# A minibinder for a Rhizopus alkyl hydroperoxide reductase subunit C/thiol specific antioxidant domain-containing protein

Target sequence: MTEAESNIGVFFQGKTFYMNLFDDVFAAGRTEYAVIFFCDYDFTKQSREDILQIHQHYSKLLECGAVAVAVTHDQLNIHQAYATPNLVKDSLEFSPSFVLVSDPDHLLSTVFGSTSSQDERVQRSVHIVNSQCKLVLSHVIPNYKTTLPMELVYNVIGQA

Starting binder: MIKIRYKFDPKTRFVDLVIEYDGVEFKFPLKVEEDKTIEDIKRRLAVVINAFFEENGIDLKLIPEELEFNEKLSGVIDDVEEFLKQN

Predicted structure:
């Protein structure tokens, strides 16, 4: 484990706390995959759409032995404002069924090679880590794509 | 003492807000999306800064409609409003 995955700030269903990302995801022994989505900043149209899509897919992800996390570069208290349902204008209208990770210093995104350059602050991407902590998918989402590539995700986690 | 500074980059459409409190800097990037009004930006600034105040036990609350009169924030409101008029 690198320092980037250790003691990271997360928000889940009304609570903020710190976790060791992969140690905690795989601790129960029932999870085969961690699916990590790097999303646009909180309170943007794109992050709202991505988080909603992950939320709508979450029961199917769990059936495939996967848990999802969404990562943004927001400070942790911003996740709390965004993902507390209907707290303020443009807050999410639902409580995400998965963890929101705070990566304000780009430490986690740097580990996965999802660092923004040039004129953009965020490189939307999806990465899948298996229970041996090996990277089995790393995919950058093209800027023209407004939806998450869930078929690609299922090709990795849903195949027998 | 709370110090607030900002930088607005119209090419990237980001406001980079920095709050210094108790010797530590906290960075809050805010994206100015194309469909947002200056009133939306005022609300977002108030949300971000008030969340910071609440987390740190600071007994202050910003009102979005008053931000254009706030000495520390009127500059960012003016800069973003001028950008929105031109684009």

All structures and binding outcomes here are computed by a model, and none is measured in an experiment.

## The binder's loops and sheet

Q: The starting binder is the first template. Its loop residue E33 rests against target T44 and hydrogen-bonds to the backbone of target K45. What does E to P at position 33 do?

A: Predicted binding is weaker, and the mutant cannot be placed reliably on the target. Proline's side chain cannot hydrogen-bond, which may cost the loop an anchor. The template stays.

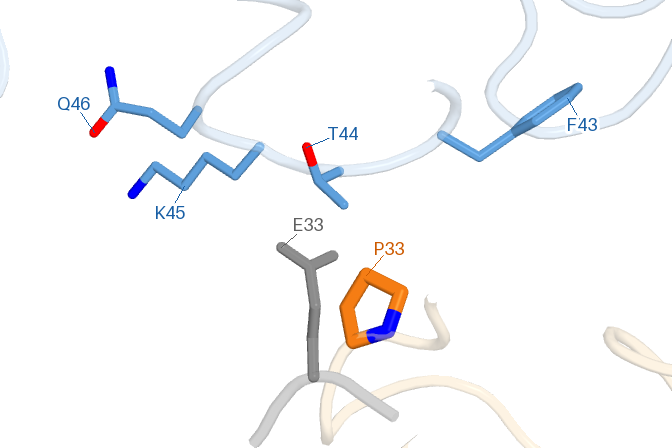
E to P at position 33, with the old side chain gray, the new one orange, and target F43, T44, K45 and Q46 blue. In every panel, a dashed line is a polar contact in that particular model; the discussion ignores those that don't recur across predictions.

Q: Binder F14, on the second strand, lies against target Y41 and R121. How does F to R at position 14 fare?

A: The edit is predicted to be deleterious and is dropped. No dependable binding arrangement emerges, perhaps because an aromatic contact gives way to a positive charge beside target R121.

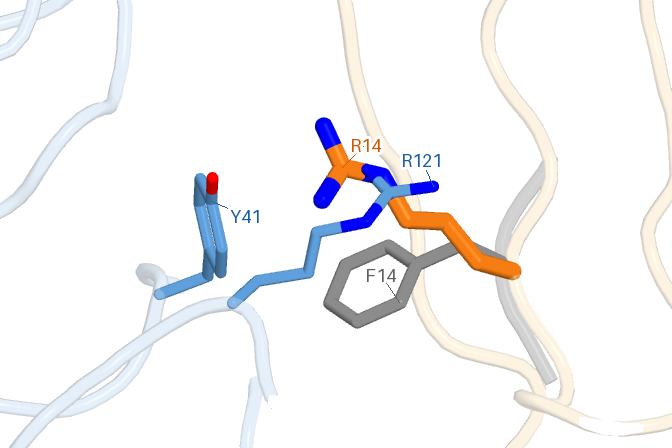
F to R at position 14, overlaid on the template's pose near target Y41 and R121.

Q: Binder E33 contacts target T44 and K45, loop residue K36 pairs with target D90, and helical R43 sits against target K89. What follows from E to Q at position 33, K to G at 36 and R to V at 43?

A: The modelled interface deteriorates, so the template stands. The mutant's placement is uncertain. Losing the salt bridge to target D90 could contribute, but no edit is isolated.

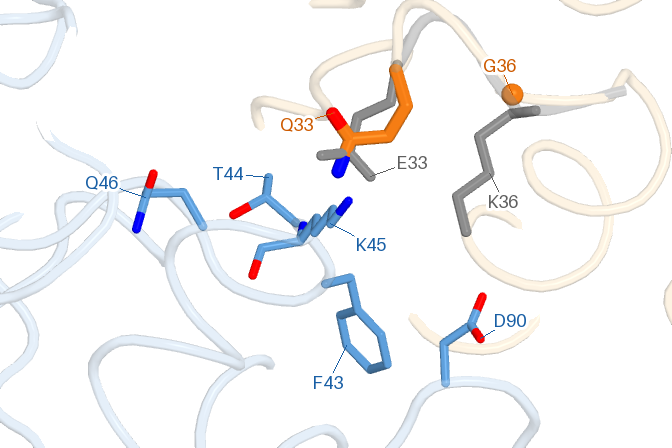
E to Q at position 33 and K to G at 36, with target T44, K45 and D90.

## The binder's first helix

Q: Binder E55 packs against target N77 and hydrogen-bonds to it. What happens with E to S at position 55?

A: Predicted binding is stronger, and this mutant becomes the template. Serine keeps the hydrogen bond without the packing, suggesting that a small, uncharged polar group is enough here.

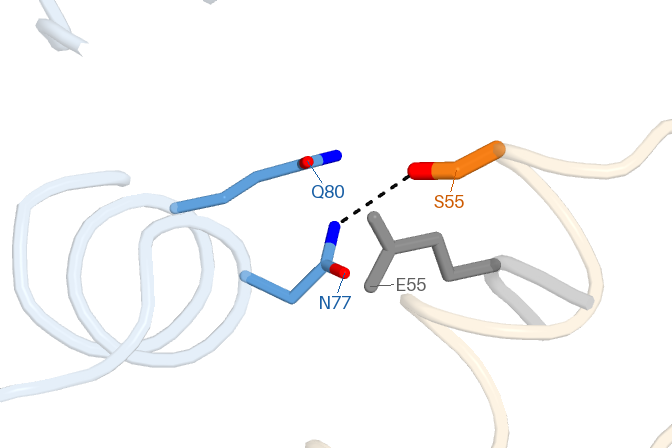
E to S at position 55, with target N77 and Q80.

Q: Binder R43 now only grazes target V88. What about R to E at position 43?

A: The modelled interface improves greatly, and the edit is carried forward. E43 lies against target K89. A negative side chain probably suits that lysine better than another positive charge does.

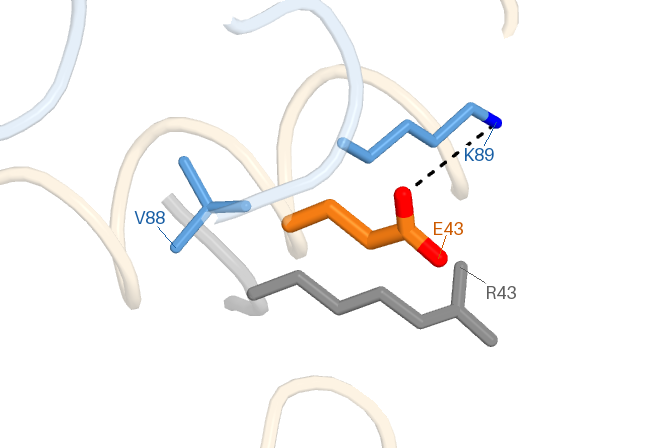
R to E at position 43, with target V88 and K89.

Q: Binder R44 leans on target F43 and forms a salt bridge with target D90. What does R to I at position 44 bring?

A: It is predicted to boost binding and joins the template. I44 packs against both residues, and its nonpolar side chain may suit the aromatic ring better. Binder F26 gains contacts with target Q75, N77 and I78, although binder K31 and K36 lose their salt bridges.

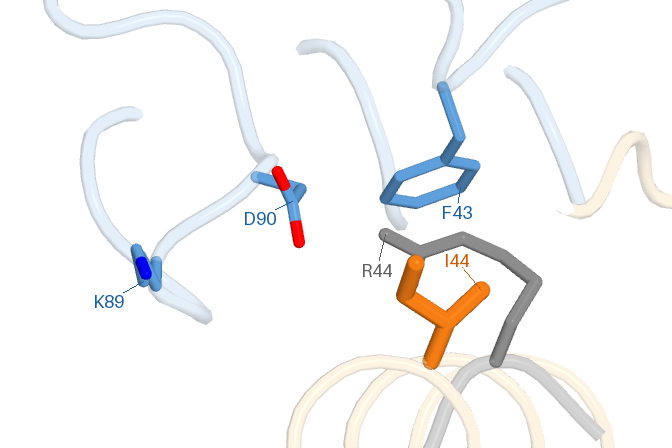
R to I at position 44, with target F43, K89 and D90.

## The sheet and the helix beside it

Q: Binder I4, on the first strand, has no consistent target contact. Does I to L at position 4 matter?

A: The edit is predicted to diminish binding and is discarded. L4 has no consistent contact either, yet binder D16 loses its salt bridge to target R121, and binder F28 replaces F26 against target Q75 and N77. The effect may travel through the binder's internal packing.

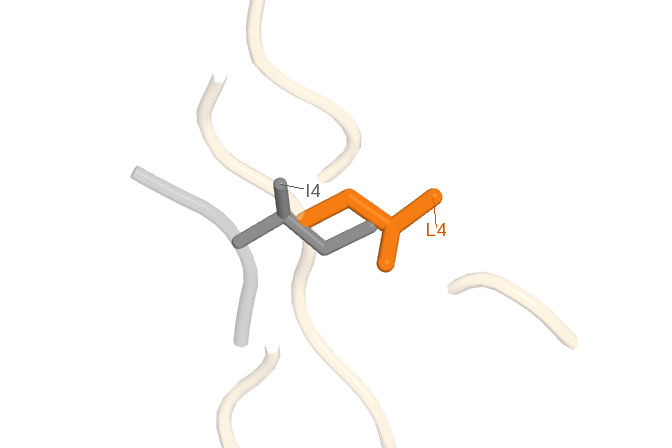
I to L at position 4, with the template overlaid on the mutant's pose.

Q: Binder F14 contacts target Y41 and R121, third-strand E25 brushes target Q75, and E33 holds target T44 and K45. What comes of F to P at position 14, E to Q at 25 and E to T at 33?

A: Predicted binding is much weaker, and the template stays. The model finds no convincing placement. Proline may disrupt the strand, and threonine may be too short to reach target K45, but the effects cannot be separated.

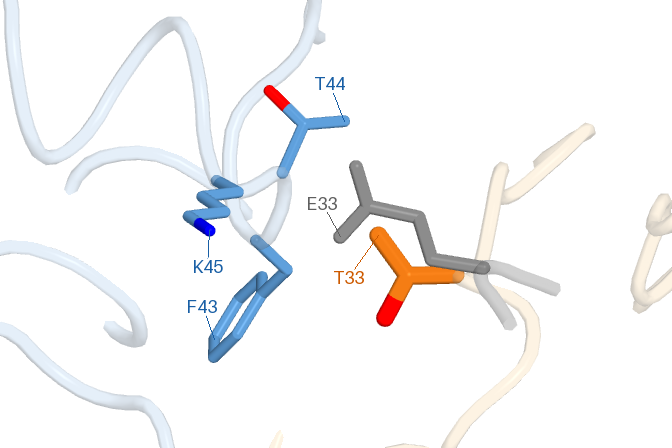
E to T at position 33, with target F43, T44 and K45.

Q: In the binder's sheet, F8 has no regular target partner and L30 skims target F43, while helical V47 meets target A81, L87 and V88. How do F to L at position 8, L to I at 30 and V to A at 47 fare?

A: Together they are predicted to be beneficial, giving a new template. The binder shifts: I30 meets target I78, F28 reaches target Q75 and N77, and K31 meets target Y41. A47 only brushes its former partners, and binder F14 and D16 leave target R121. The smaller alanine may permit this repositioning, though no single edit can take the credit.

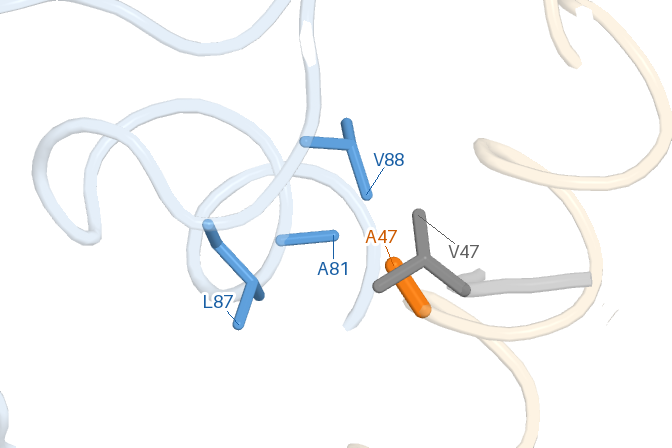
V to A at position 47, with target A81, L87 and V88.

Q: Binder F28, on the third strand, nestles against target Q75, N77 and I78. What does F to Y at position 28 do?

A: The modelled interface deteriorates, so F28 stays. Y28 keeps only target I78, and the binder shifts, losing contacts made by its I30, K31 and K36. The added hydroxyl may fit poorly here.

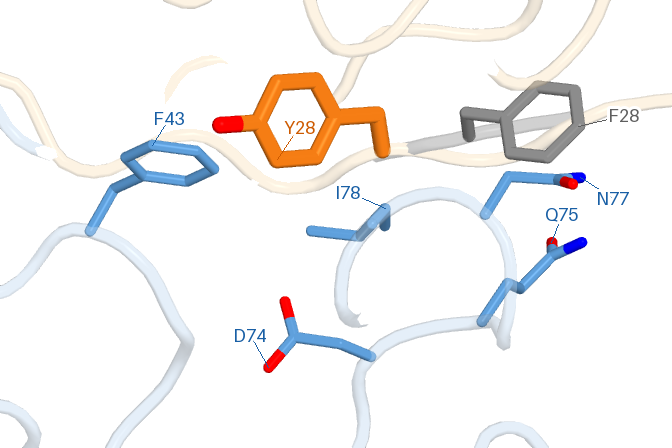
F to Y at position 28, with target Q75, N77 and I78.

Q: Binder loop residue D35 lacks a steady partner, A47 grazes target A81, L87 and V88, and helical F52 grazes target N77. What follows from D to E at position 35, A to I at 47 and F to Q at 52?

A: The set is predicted to be strongly deleterious and is dropped. I47 packs against target L87 and V88, while E35 and Q52 brush target K45 and Q75, respectively. The binder moves, and its K27 and F28 lose hold of target Q75. Extra bulk at 47 or lost aromatic packing at 52 could be responsible.

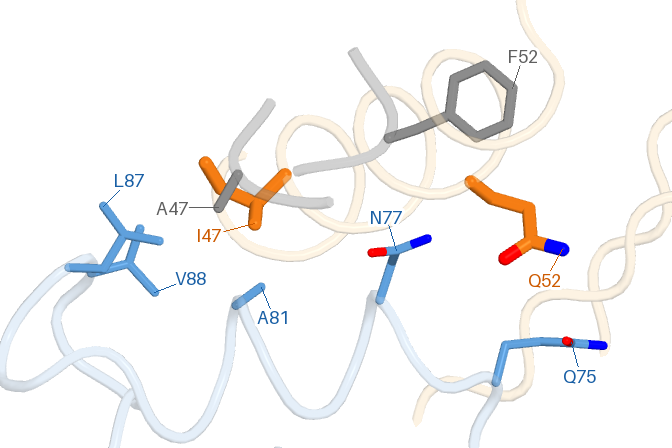
A to I at position 47 and F to Q at 52, with target Q75, N77, L87 and V88.

Q: Binder P29, on the third strand, lightly touches target Q75 and I78. What about P to K at position 29?

A: Predicted binding is far weaker, and the template is retained. K29 reaches target Y41, but binder F28 leaves target Q75 and N77, and binder I30 leaves target I78. Proline may shape the strand so that its neighbours can engage.

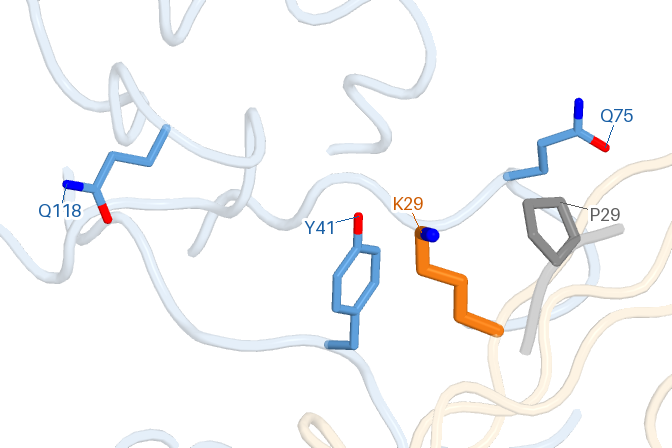
P to K at position 29, with target Y41, Q75 and Q118.

Q: Binder E33 holds target T44 and K45, A47 skims target A81, L87 and V88, and F52 skims target N77. What results from E to M at position 33, A to Y at 47 and F to I at 52?

A: These edits are predicted to diminish binding sharply, and none is kept. The complex is too uncertain to read contacts from. A lost hydrogen bond at 33 and crowding at 47 are both plausible causes.

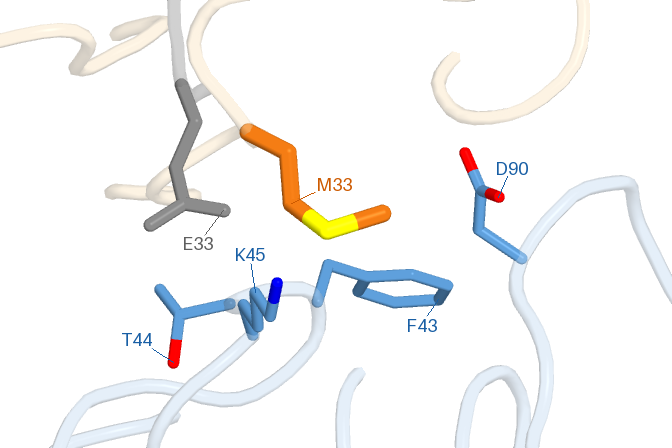
E to M at position 33, with target F43, T44, K45 and D90.

## Polar positions around the interface

Q: Binder loop residue N70 makes no lasting target contact. What does N to D at position 70 do?

A: It is predicted to be neutral, and the template stays. Binder V48 gains a contact with target N77, but D70 has no partner, which probably explains why its charge matters little.

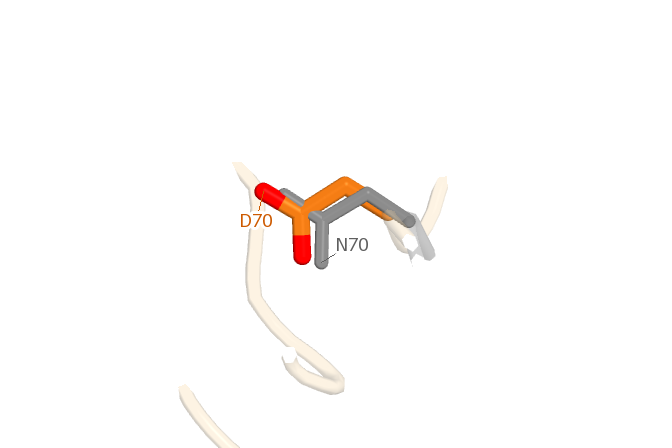
N to D at position 70.

Q: Binder K27, on the third strand, hydrogen-bonds through its backbone to target Q75. How does K to N at position 27 fare?

A: Predicted binding is essentially unchanged, so K27 remains. N27 makes the same bond, presumably because it does not depend on the side chain.

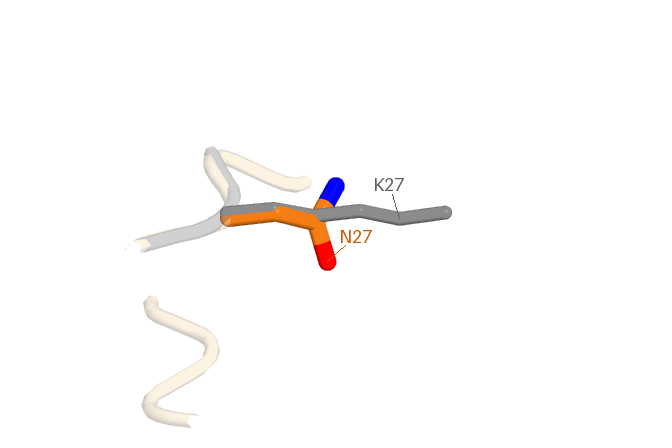
K to N at position 27.

Q: Binder loop residues T12 and D35 lack steady contacts, while helical D40 pairs with target K89 near the like-charged target D90. What comes of T to N at position 12, D to Q at 35 and D to N at 40?

A: The combination is predicted to be neutral and is not adopted. N12 and Q35 find no partners, and N40 only brushes target K89 and D90. Lost attraction and relieved repulsion may cancel.

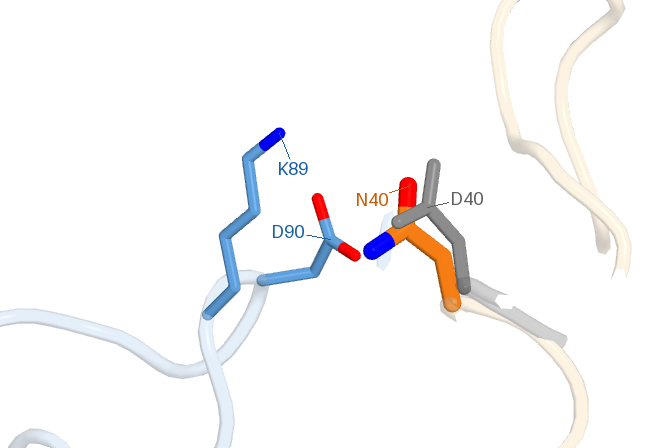
D to N at position 40, with target K89 and D90.

## What this target wants from a binder

The best design carries L8, I30, E43, I44, A47 and S55, and its predicted binding is far stronger than that of the start.

Final binder: MIKIRYKLDPKTRFVDLVIEYDGVEFKFPIKVEEDKTIEDIKEILAAVINAFFESNGIDLKLIPEELEFNEKLSGVIDDVEEFLKQN

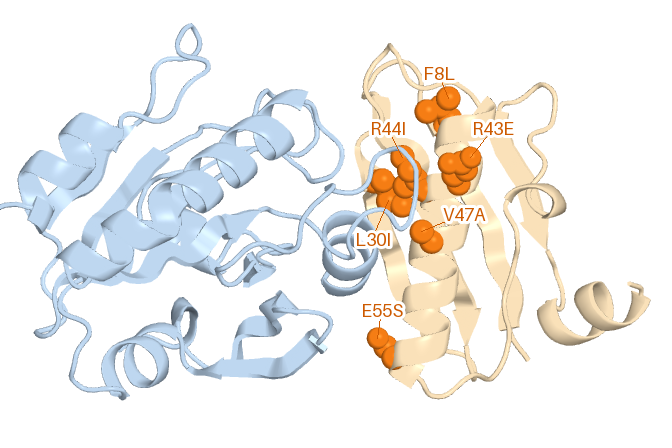
The final complex, with the target pale blue, the binder pale orange and side chains that differ from the start as orange spheres.

The predictions favor nonpolar packing: binder F28, I30 and V48 against target I78, binder I44 against target F43, and binder F14 against target Y41. Around these, they favor an acid at binder position 43 near target K89 and a small hydrogen-bonding residue at 55 for target N77. The best model also pairs binder E33 with the backbone of target K45, the backbone of binder K27 with target Q75, and binder K36 with target D90.

They argue against arginine at binder positions 14, 43 and 44, leucine at 4, tyrosine at 28 and lysine in place of P29. Replacing E33 or enlarging A47 also looks unfavorable, although, apart from proline at 33, that evidence comes only from combined edits.